Tuning a minibinder against dUTP diphosphatase

The starting design is a helical minibinder of 92 residues, modelled against dUTP diphosphatase from Actinomycetota.

Target sequence: MHPGDAGFDLRCCEDFSLAAGDRMAVPTGIAVAIPEGHCGLVLPRSGLAARHGISVVNTPGLIDSGYRGEVRILLINHGDEDVAFEAGDRVAQLIVSPIPDIALVAVEQLGDTARGAGGLGSTGRR

Starting binder: QKKSVTISKDATQAEMVAKLKDFLVESDEFKKSGITPSELESFLKVALNIIKLPPIKQKSIDILVGILKDHLADRPEQIRSMIANASKYSNQ

In silico complex, binder last:
């Protein structure tokens, strides 16, 4: 049982400023080798979110096991003030998480309405 | 007083592990972590299988050192878990 077997604070490798309402792809200067059967999830830091409204646009930002490029973090500033960062500042976190091995099974009962806890969101057929 | 570590662009992974270990054993983060030098070496081997650097640039080394210090300071139990699960992160 190893939920979140590896988690890393991600740091920016350059100075930058993020204006209120703006977003930016922030370089980290590193790549990660995610093992087969796992994915990486890029998450906001709670302190930056609470104090400054800084989040990750596409959280959780998915990194598949085949990706070998630089990890870039899509930061967004939902706050009211510009925020400056220095190279080496912690700007996000990365969790390496197992992906369950699931099989899709056709069932007659998917005709049930989505009014329950499952929510809406299926696109119409054809 | 802060220092940095310099790693040759031709360094093998074993040479990187050795250099990082020698540098980190002197850090406050290591000294407060409760991690032994042997555990540090094992952790560095796992971490370098996960975190890959472009052709060696000093700023990428500095970023890596920061990540390693974060674990030493804040996540010693995760270090032990990563060591225990090292085979998961081994590749070819």
């Amino acid at each position: 049982m190893h939920p979140g077997d590896a988690g890393f604070d991600l740091r920016c490798c350059e100075d930058f400023s993020l204006a209120a309402g703006d977003r930016m792809a922030v370089p980290t200067g590193i790549a990660v080798a995610i093992p087969e059967g796992h994915c990486g999830l890029v998450l906001p830091r709670s302190g930056l979110a609470a104090r400054h409204g800084i989040s990750v646009v596409n959280t959780p930002g998915l990194i598949d096991s085949g990706y070998r490029g630089e990890v870039r973090i899509l930061l967004i500033n939902h706050g009211d003030e510009d925020v400056a960062f220095e190279a080496g500042d912690r700007v996000a976190q990365l969790i390496v998480s197992p992906i369950p091995d699931i099989a899709l099974v056709a069932v007659e009962q998917l005709g049930d309405t989505a009014r329950g806890a499952g929510g809406l969101g299926s696109t119409g057929r054809r | 007083q802060k220092k940095s570590v310099t790693i040759s662009k031709d360094a093998t992974q074993a040479e990187m592990v050795a250099k990082l270990k020698d540098f980190l054993v002197e850090s406050d983060e290591f000294k407060k972590s409760g991690i032994t030098p042997s555990e540090l070496e094992s952790f560095l081997k796992v971490a370098l299988n996960i975190i890959k650097l472009p052709p060696i640039k000093q700023k990428s080394i500095d970023i890596l050192v920061g990540i390693l210090k974060d674990h030493l300071a804040d996540r010693p139990e995760q270090i032990r878990s990563m060591i225990a699960n090292a085979s998961k992160y081994s590749n070819q």

Binder residues I50, I51, I67, H71 and M82 gather around the target's F8, while the backbones of binder I50 and K52 form hydrogen bonds with target A33 and A31. Nearby, binder D70, D74 and R75 meet a charged patch made of target D9, R11 and R90.

Every structure and every effect of a mutation described here is predicted by computer, not measured. Each variant carries one mutation in the binder and is compared with the current lead, which at first is the starting design.

Is the K57D variant predicted to be affinity-enhancing, affinity-reducing or neutral?

Result: Affinity-enhancing in the model, so K57D is carried forward. This loop position makes no lasting contact with the target as either lysine or aspartate. Elsewhere, binder A47, P54 and D70 settle against target F8, A31 and R90, respectively. Binder K59 loses its salt bridge to target E14, and binder S60 and R75 lose hydrogen bonds to the backbone of target G29 and G7. The charge reversal may act indirectly, but the contacts give no clear explanation.

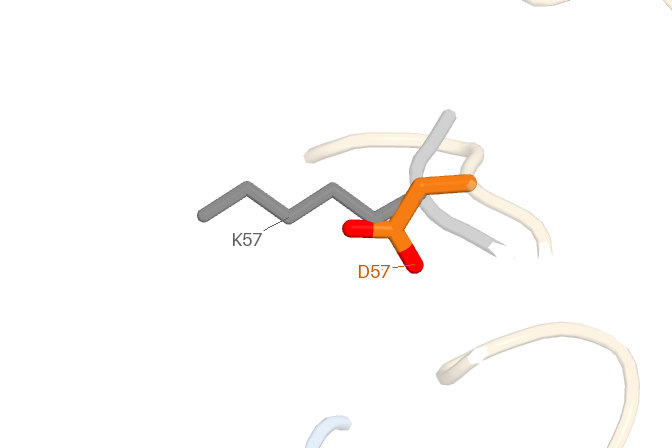
K57D, in the close-up colours of gray for the old side chain, orange for the new and blue for target residues, none of which is near enough to draw here. The close-ups each come from a single predicted structure, whose polar contacts are dashed; some don't hold up in repeat predictions, and the text doesn't count them.

Would I63Y be expected to change how the binder holds the target?

Result: Yes, the predicted hold is far weaker. In helix 4, I63 rests against target C13. With tyrosine, the model finds no reliable placement for the binder, suggesting that the space suits a compact aliphatic group better than a long aromatic ring.

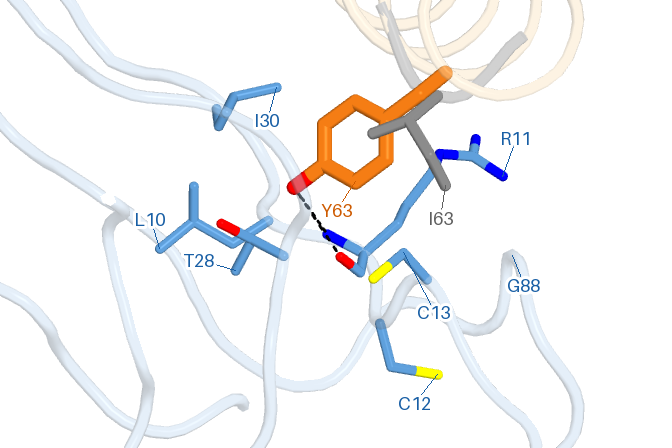
I63Y with nearby target residues, including R11, C13, T28 and I30.

Is predicted binding diminished in the N91T variant?

Result: No, it is about the same, and the lead stands. Neither asparagine nor threonine keeps in contact with the target from this spot near the binder's C-terminus.

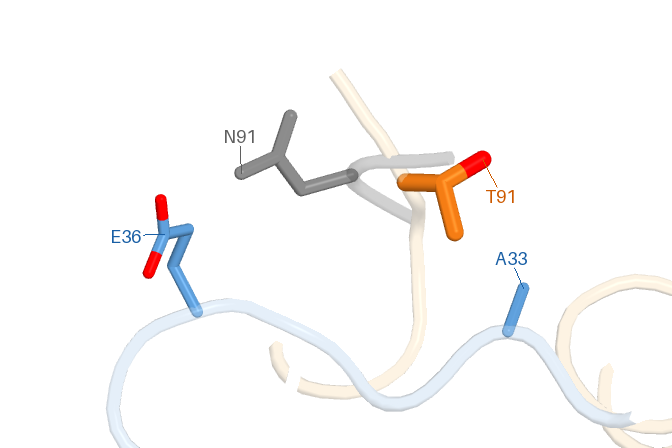
N91T with target A33 and E36.

How does the model class Q78D: as raising affinity, lowering it or neutral?

Result: Neutral, so it is not kept. Q78, in helix 5, only grazes target M1, D5 and G7. The shorter aspartate gives up those contacts, which appear to contribute little.

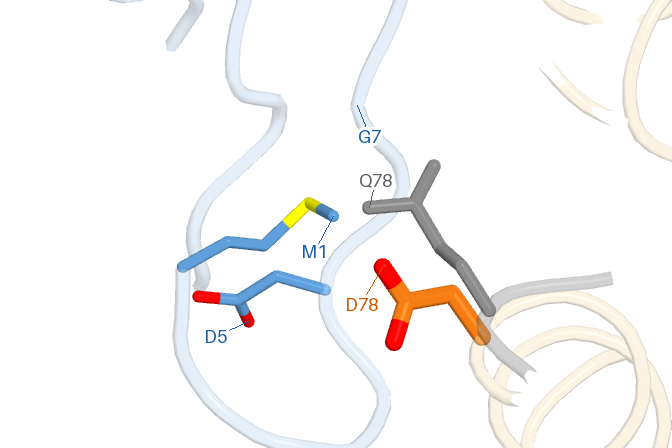
Q78D with target M1, D5 and G7.

Would Y89Q leave the binder binding any differently from the current lead?

Result: Yes, it is predicted to bind more weakly. Y89, in helix 5, lies against target A6 and forms hydrogen bonds with the backbone of target G4 and A6. Glutamine loses these and merely brushes target H38, although binder N85 picks up a bond to the target's G4 backbone. Tyrosine probably suits the site by combining a broad nonpolar face with a polar tip.

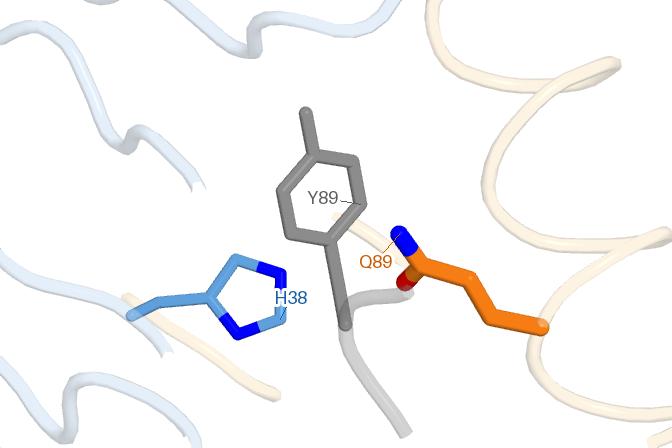
Y89Q with target H38, the old binder overlaid on the new pose.

Does D70N diminish predicted binding?

Result: Yes, it is diminished. From helix 4, D70 forms salt bridges with target R11 and R90, despite sitting near the like-charged target D9. Asparagine removes that repulsion and makes hydrogen bonds to target D9 and R90, but gives up the salt bridges. Attraction to the arginines seems to be worth more than relief from the nearby acid.

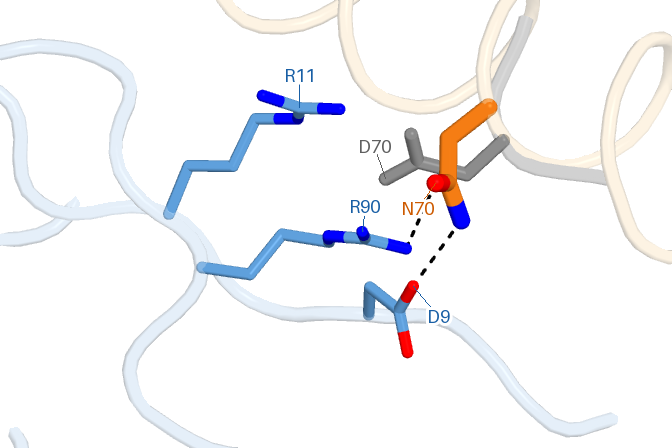
D70N with target D9, R11 and R90.

Should Q78A be classed as enhancing, reducing or neutral for predicted affinity?

Result: Neutral, and the lead is unchanged. Alanine drops the glutamine's faint contacts with target M1, D5 and G7. Together with Q78D, this suggests that the current lead depends little on this side chain.

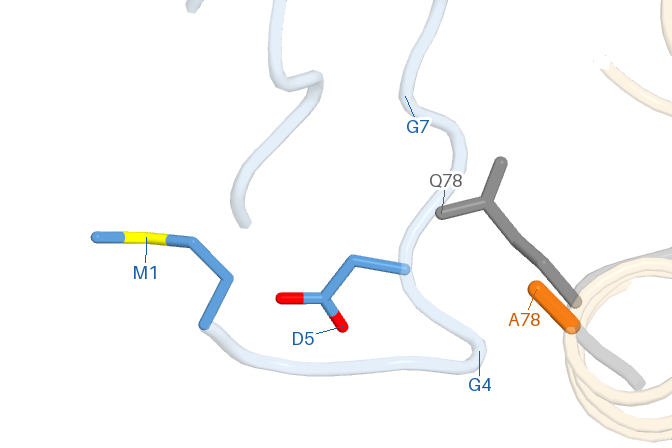
Q78A with target M1, G4, D5 and G7.

Would L53Y alter the modelled strength of binding?

Result: Yes, modelled binding is weaker. L53 sits in the loop after helix 3, in light contact with target I30. The tyrosine variant cannot be placed with confidence, so its contacts are unknown. The ring may disturb a loop whose neighbouring K52 pairs with the target's backbone.

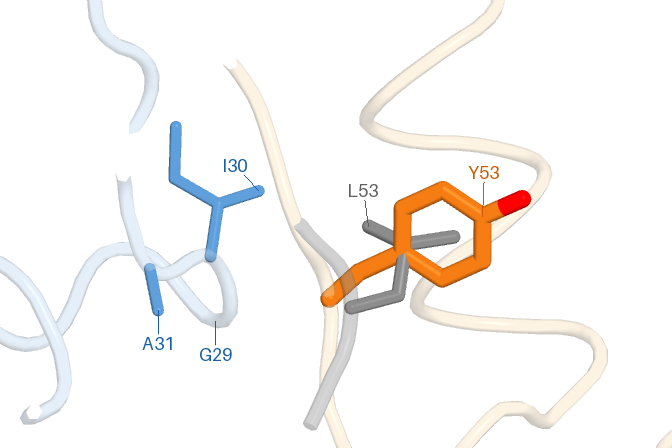
L53Y with target G29, I30 and A31.

Is binding expected to be diminished in the H71N variant?

Result: No, predicted binding is greatly enhanced, and H71N joins K57D in the current lead. In helix 4, H71 forms a hydrogen bond with the backbone of target G7 and leans on target F8. Asparagine keeps the bond and gives up the F8 contact, while binder R75 and Q78 gain bonds to the backbone of target G7 and D5, respectively. The smaller amide plausibly lets this edge of the binder seat more closely against the target's main chain.

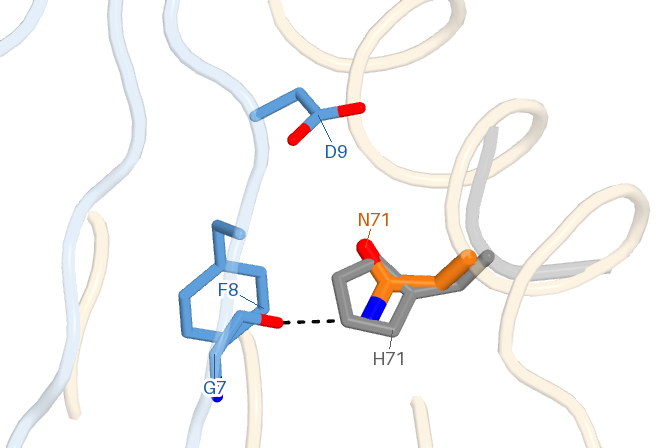
H71N with target G7, F8 and D9.

Is A47W predicted to enhance affinity, reduce it or leave it alone?

Result: Strongly affinity-reducing in the prediction. A47, in helix 3, sets its methyl group against target F8. With tryptophan, no dependable binding arrangement emerges. Other binder side chains already surround F8, so there is probably no room for a bulky indole.

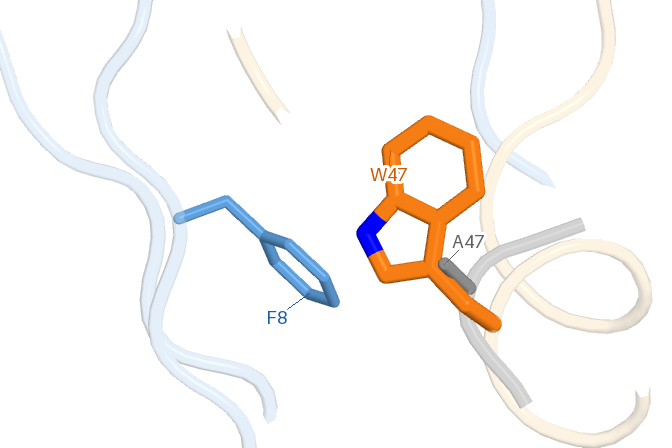
A47W with target F8.

Would D74E make a difference to predicted binding?

Result: No, essentially none, so D74 stays. Both acids reach from helix 4 to form a salt bridge with target R90, and both lie near target D9. Contacts of binder D70 with target D9, binder R75 with target Q93 and binder Y89 with target V96 lapse without evident cost. The position appears to tolerate extra length with its charge preserved.

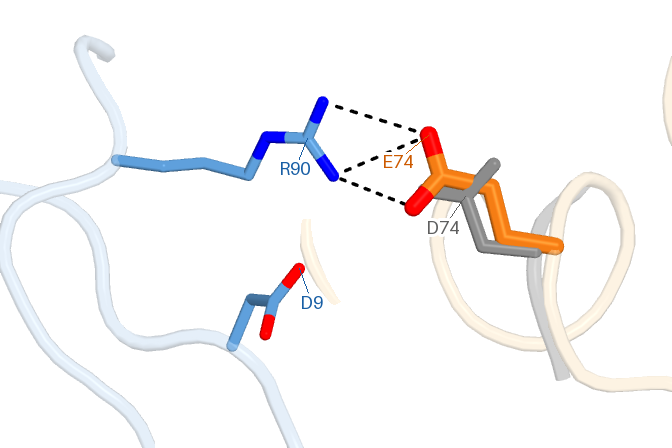
D74E with target D9 and R90.

Does the S81R variant show diminished binding in the model?

Result: No, modelled binding is undiminished, but no better, and the lead stands. S81, in helix 5, just reaches target G4. Arginine makes fuller contact there but finds no salt bridge, and the added contact brings no apparent benefit.

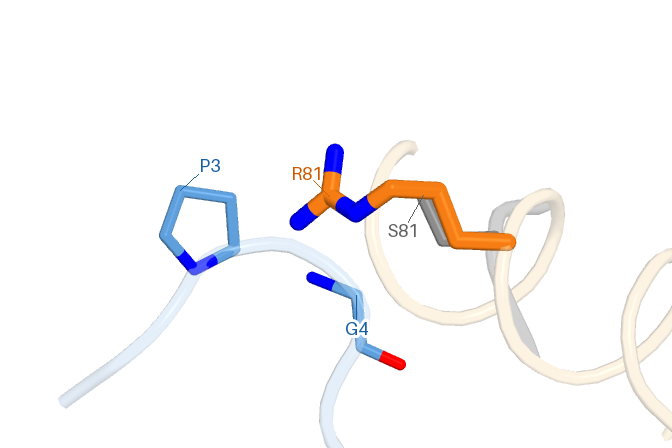
S81R with target P3 and G4.

Is I50L expected to be affinity-enhancing, affinity-reducing or neutral?

Result: Neutral in the prediction, so I50 remains. At this helix 3 position, both isomers nestle against target F8 and V96 and keep the main-chain hydrogen bond with target A33. A nonpolar side chain of this size seems to serve, however it branches.

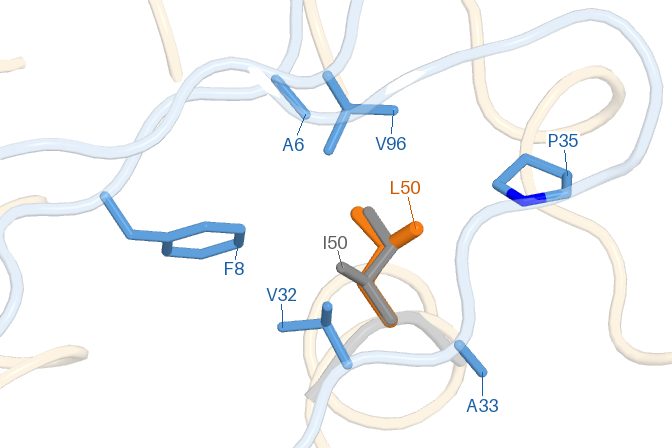
I50L with nearby target residues, including F8, V32, A33 and V96.

Would R75K leave the binder holding the target any differently?

Result: No, predicted binding is much the same, and R75 is retained. From the loop after helix 4, the arginine forms a salt bridge with target D9 and hydrogen bonds with target Q93 and the G7 backbone. Lysine keeps only the salt bridge. Binder I50 also gains contact with target V32, while binder D70 loses its close fit against target D9. The arginine's extra hydrogen bonds appear dispensable when the positive charge remains.

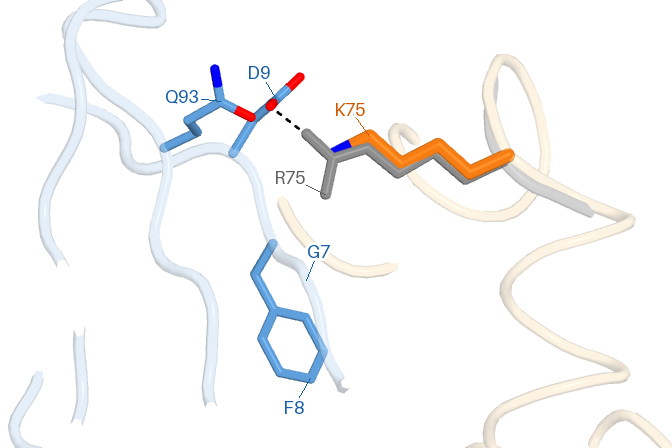
R75K with target G7, F8, D9 and Q93.

Is predicted binding diminished by K59R?

Result: No, it is essentially unchanged, and the mutation is set aside. K59, in helix 4, lies along target C13 and forms a hydrogen bond with its backbone. Arginine keeps the contact without the bond, which suggests that the bond matters little.

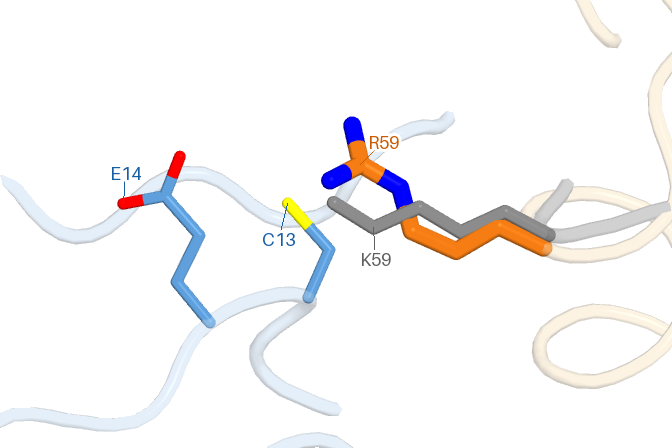
K59R with target C13 and E14.

Where does N49D fall in predicted affinity: enhancing, reducing or neutral?

Result: Neutral, so the lead stands. Asparagine and aspartate both only skim target A33 from helix 3. The new charge has no partner on the target, which may explain its lack of effect.

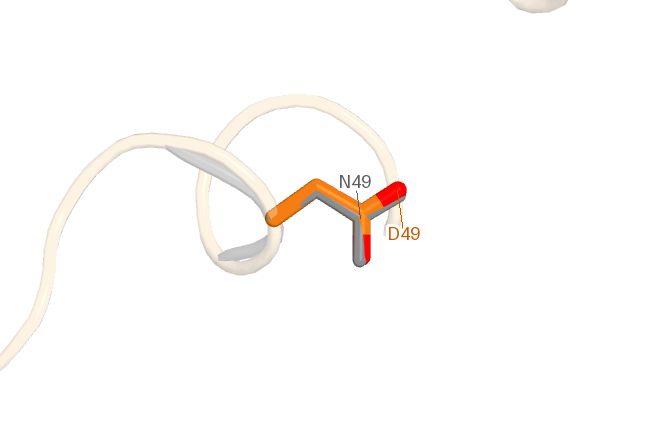
N49D, with no target residue near enough to be drawn.

Would D70E be expected to bind any differently from the current lead?

Result: Yes, far more weakly in the model. Glutamate retains the aspartate's salt bridges to target R11 and R90, as well as its closeness to target D9. Elsewhere, binder L53 loses contact with target I30, and binder R75 loses its bond to the target's G7 backbone. The longer side chain may nudge the binder out of position, though the contacts do not account for so large a drop. Alongside D70N, this suggests that both charge and length matter here.

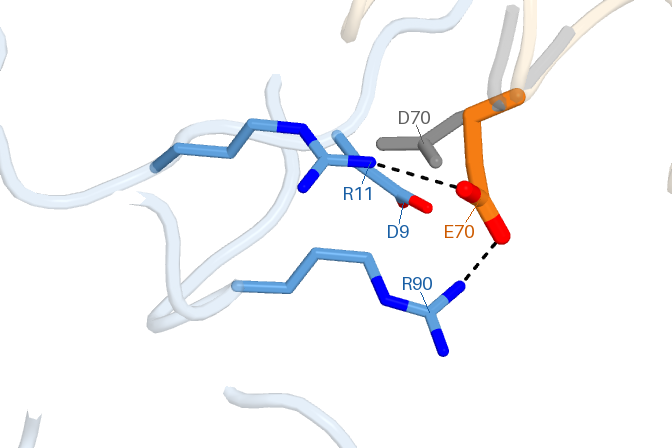
D70E with target D9, R11 and R90.

The best design overall carries K57D and H71N. It is predicted to bind far better than the starting design, and its interface is modelled with confidence.

Final binder: QKKSVTISKDATQAEMVAKLKDFLVESDEFKKSGITPSELESFLKVALNIIKLPPIDQKSIDILVGILKDNLADRPEQIRSMIANASKYSNQ

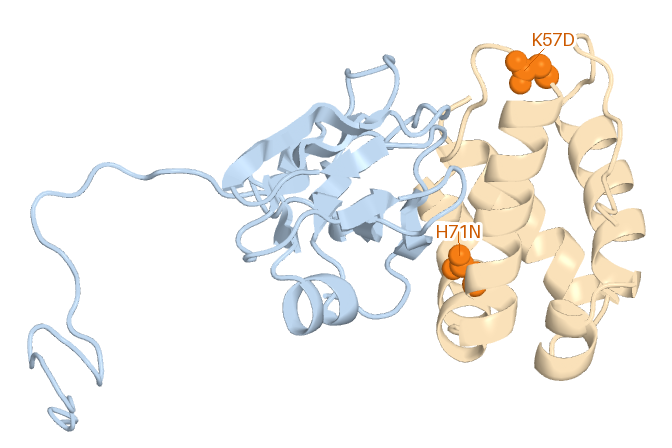
The whole final complex, with the target in pale blue, the binder in pale orange and the side chains changed from the start as orange spheres.

The predictions favor a snug nonpolar cradle for target F8, built from binder F43, A47, I50, I51, I67 and M82, beside main-chain pairing of binder I50 and K52 with target A33 and A31. Position 50 accepts isoleucine or leucine. Alanine at 47, leucine at 53 and isoleucine at 63 are each preferred to the large aromatic tried in their place.

Along the target's N-terminal stretch, the predictions favor side chains that bond to its backbone: a small asparagine at binder position 71 for target G7, and tyrosine at 89 for target G4 and A6. At the charged patch they favor aspartate at binder position 70, facing target R11 and R90. Either acid serves at 74, opposite target R90, and either arginine or lysine at 75, opposite target D9. Aspartate is preferred to lysine at 57 for unclear reasons, while binder positions 49, 59, 78, 81 and 91 tolerate the changes tried. The changes to avoid, by these predictions, are aromatic bulk at 47, 53 or 63, trading Y89 for glutamine, and neutralizing or lengthening D70.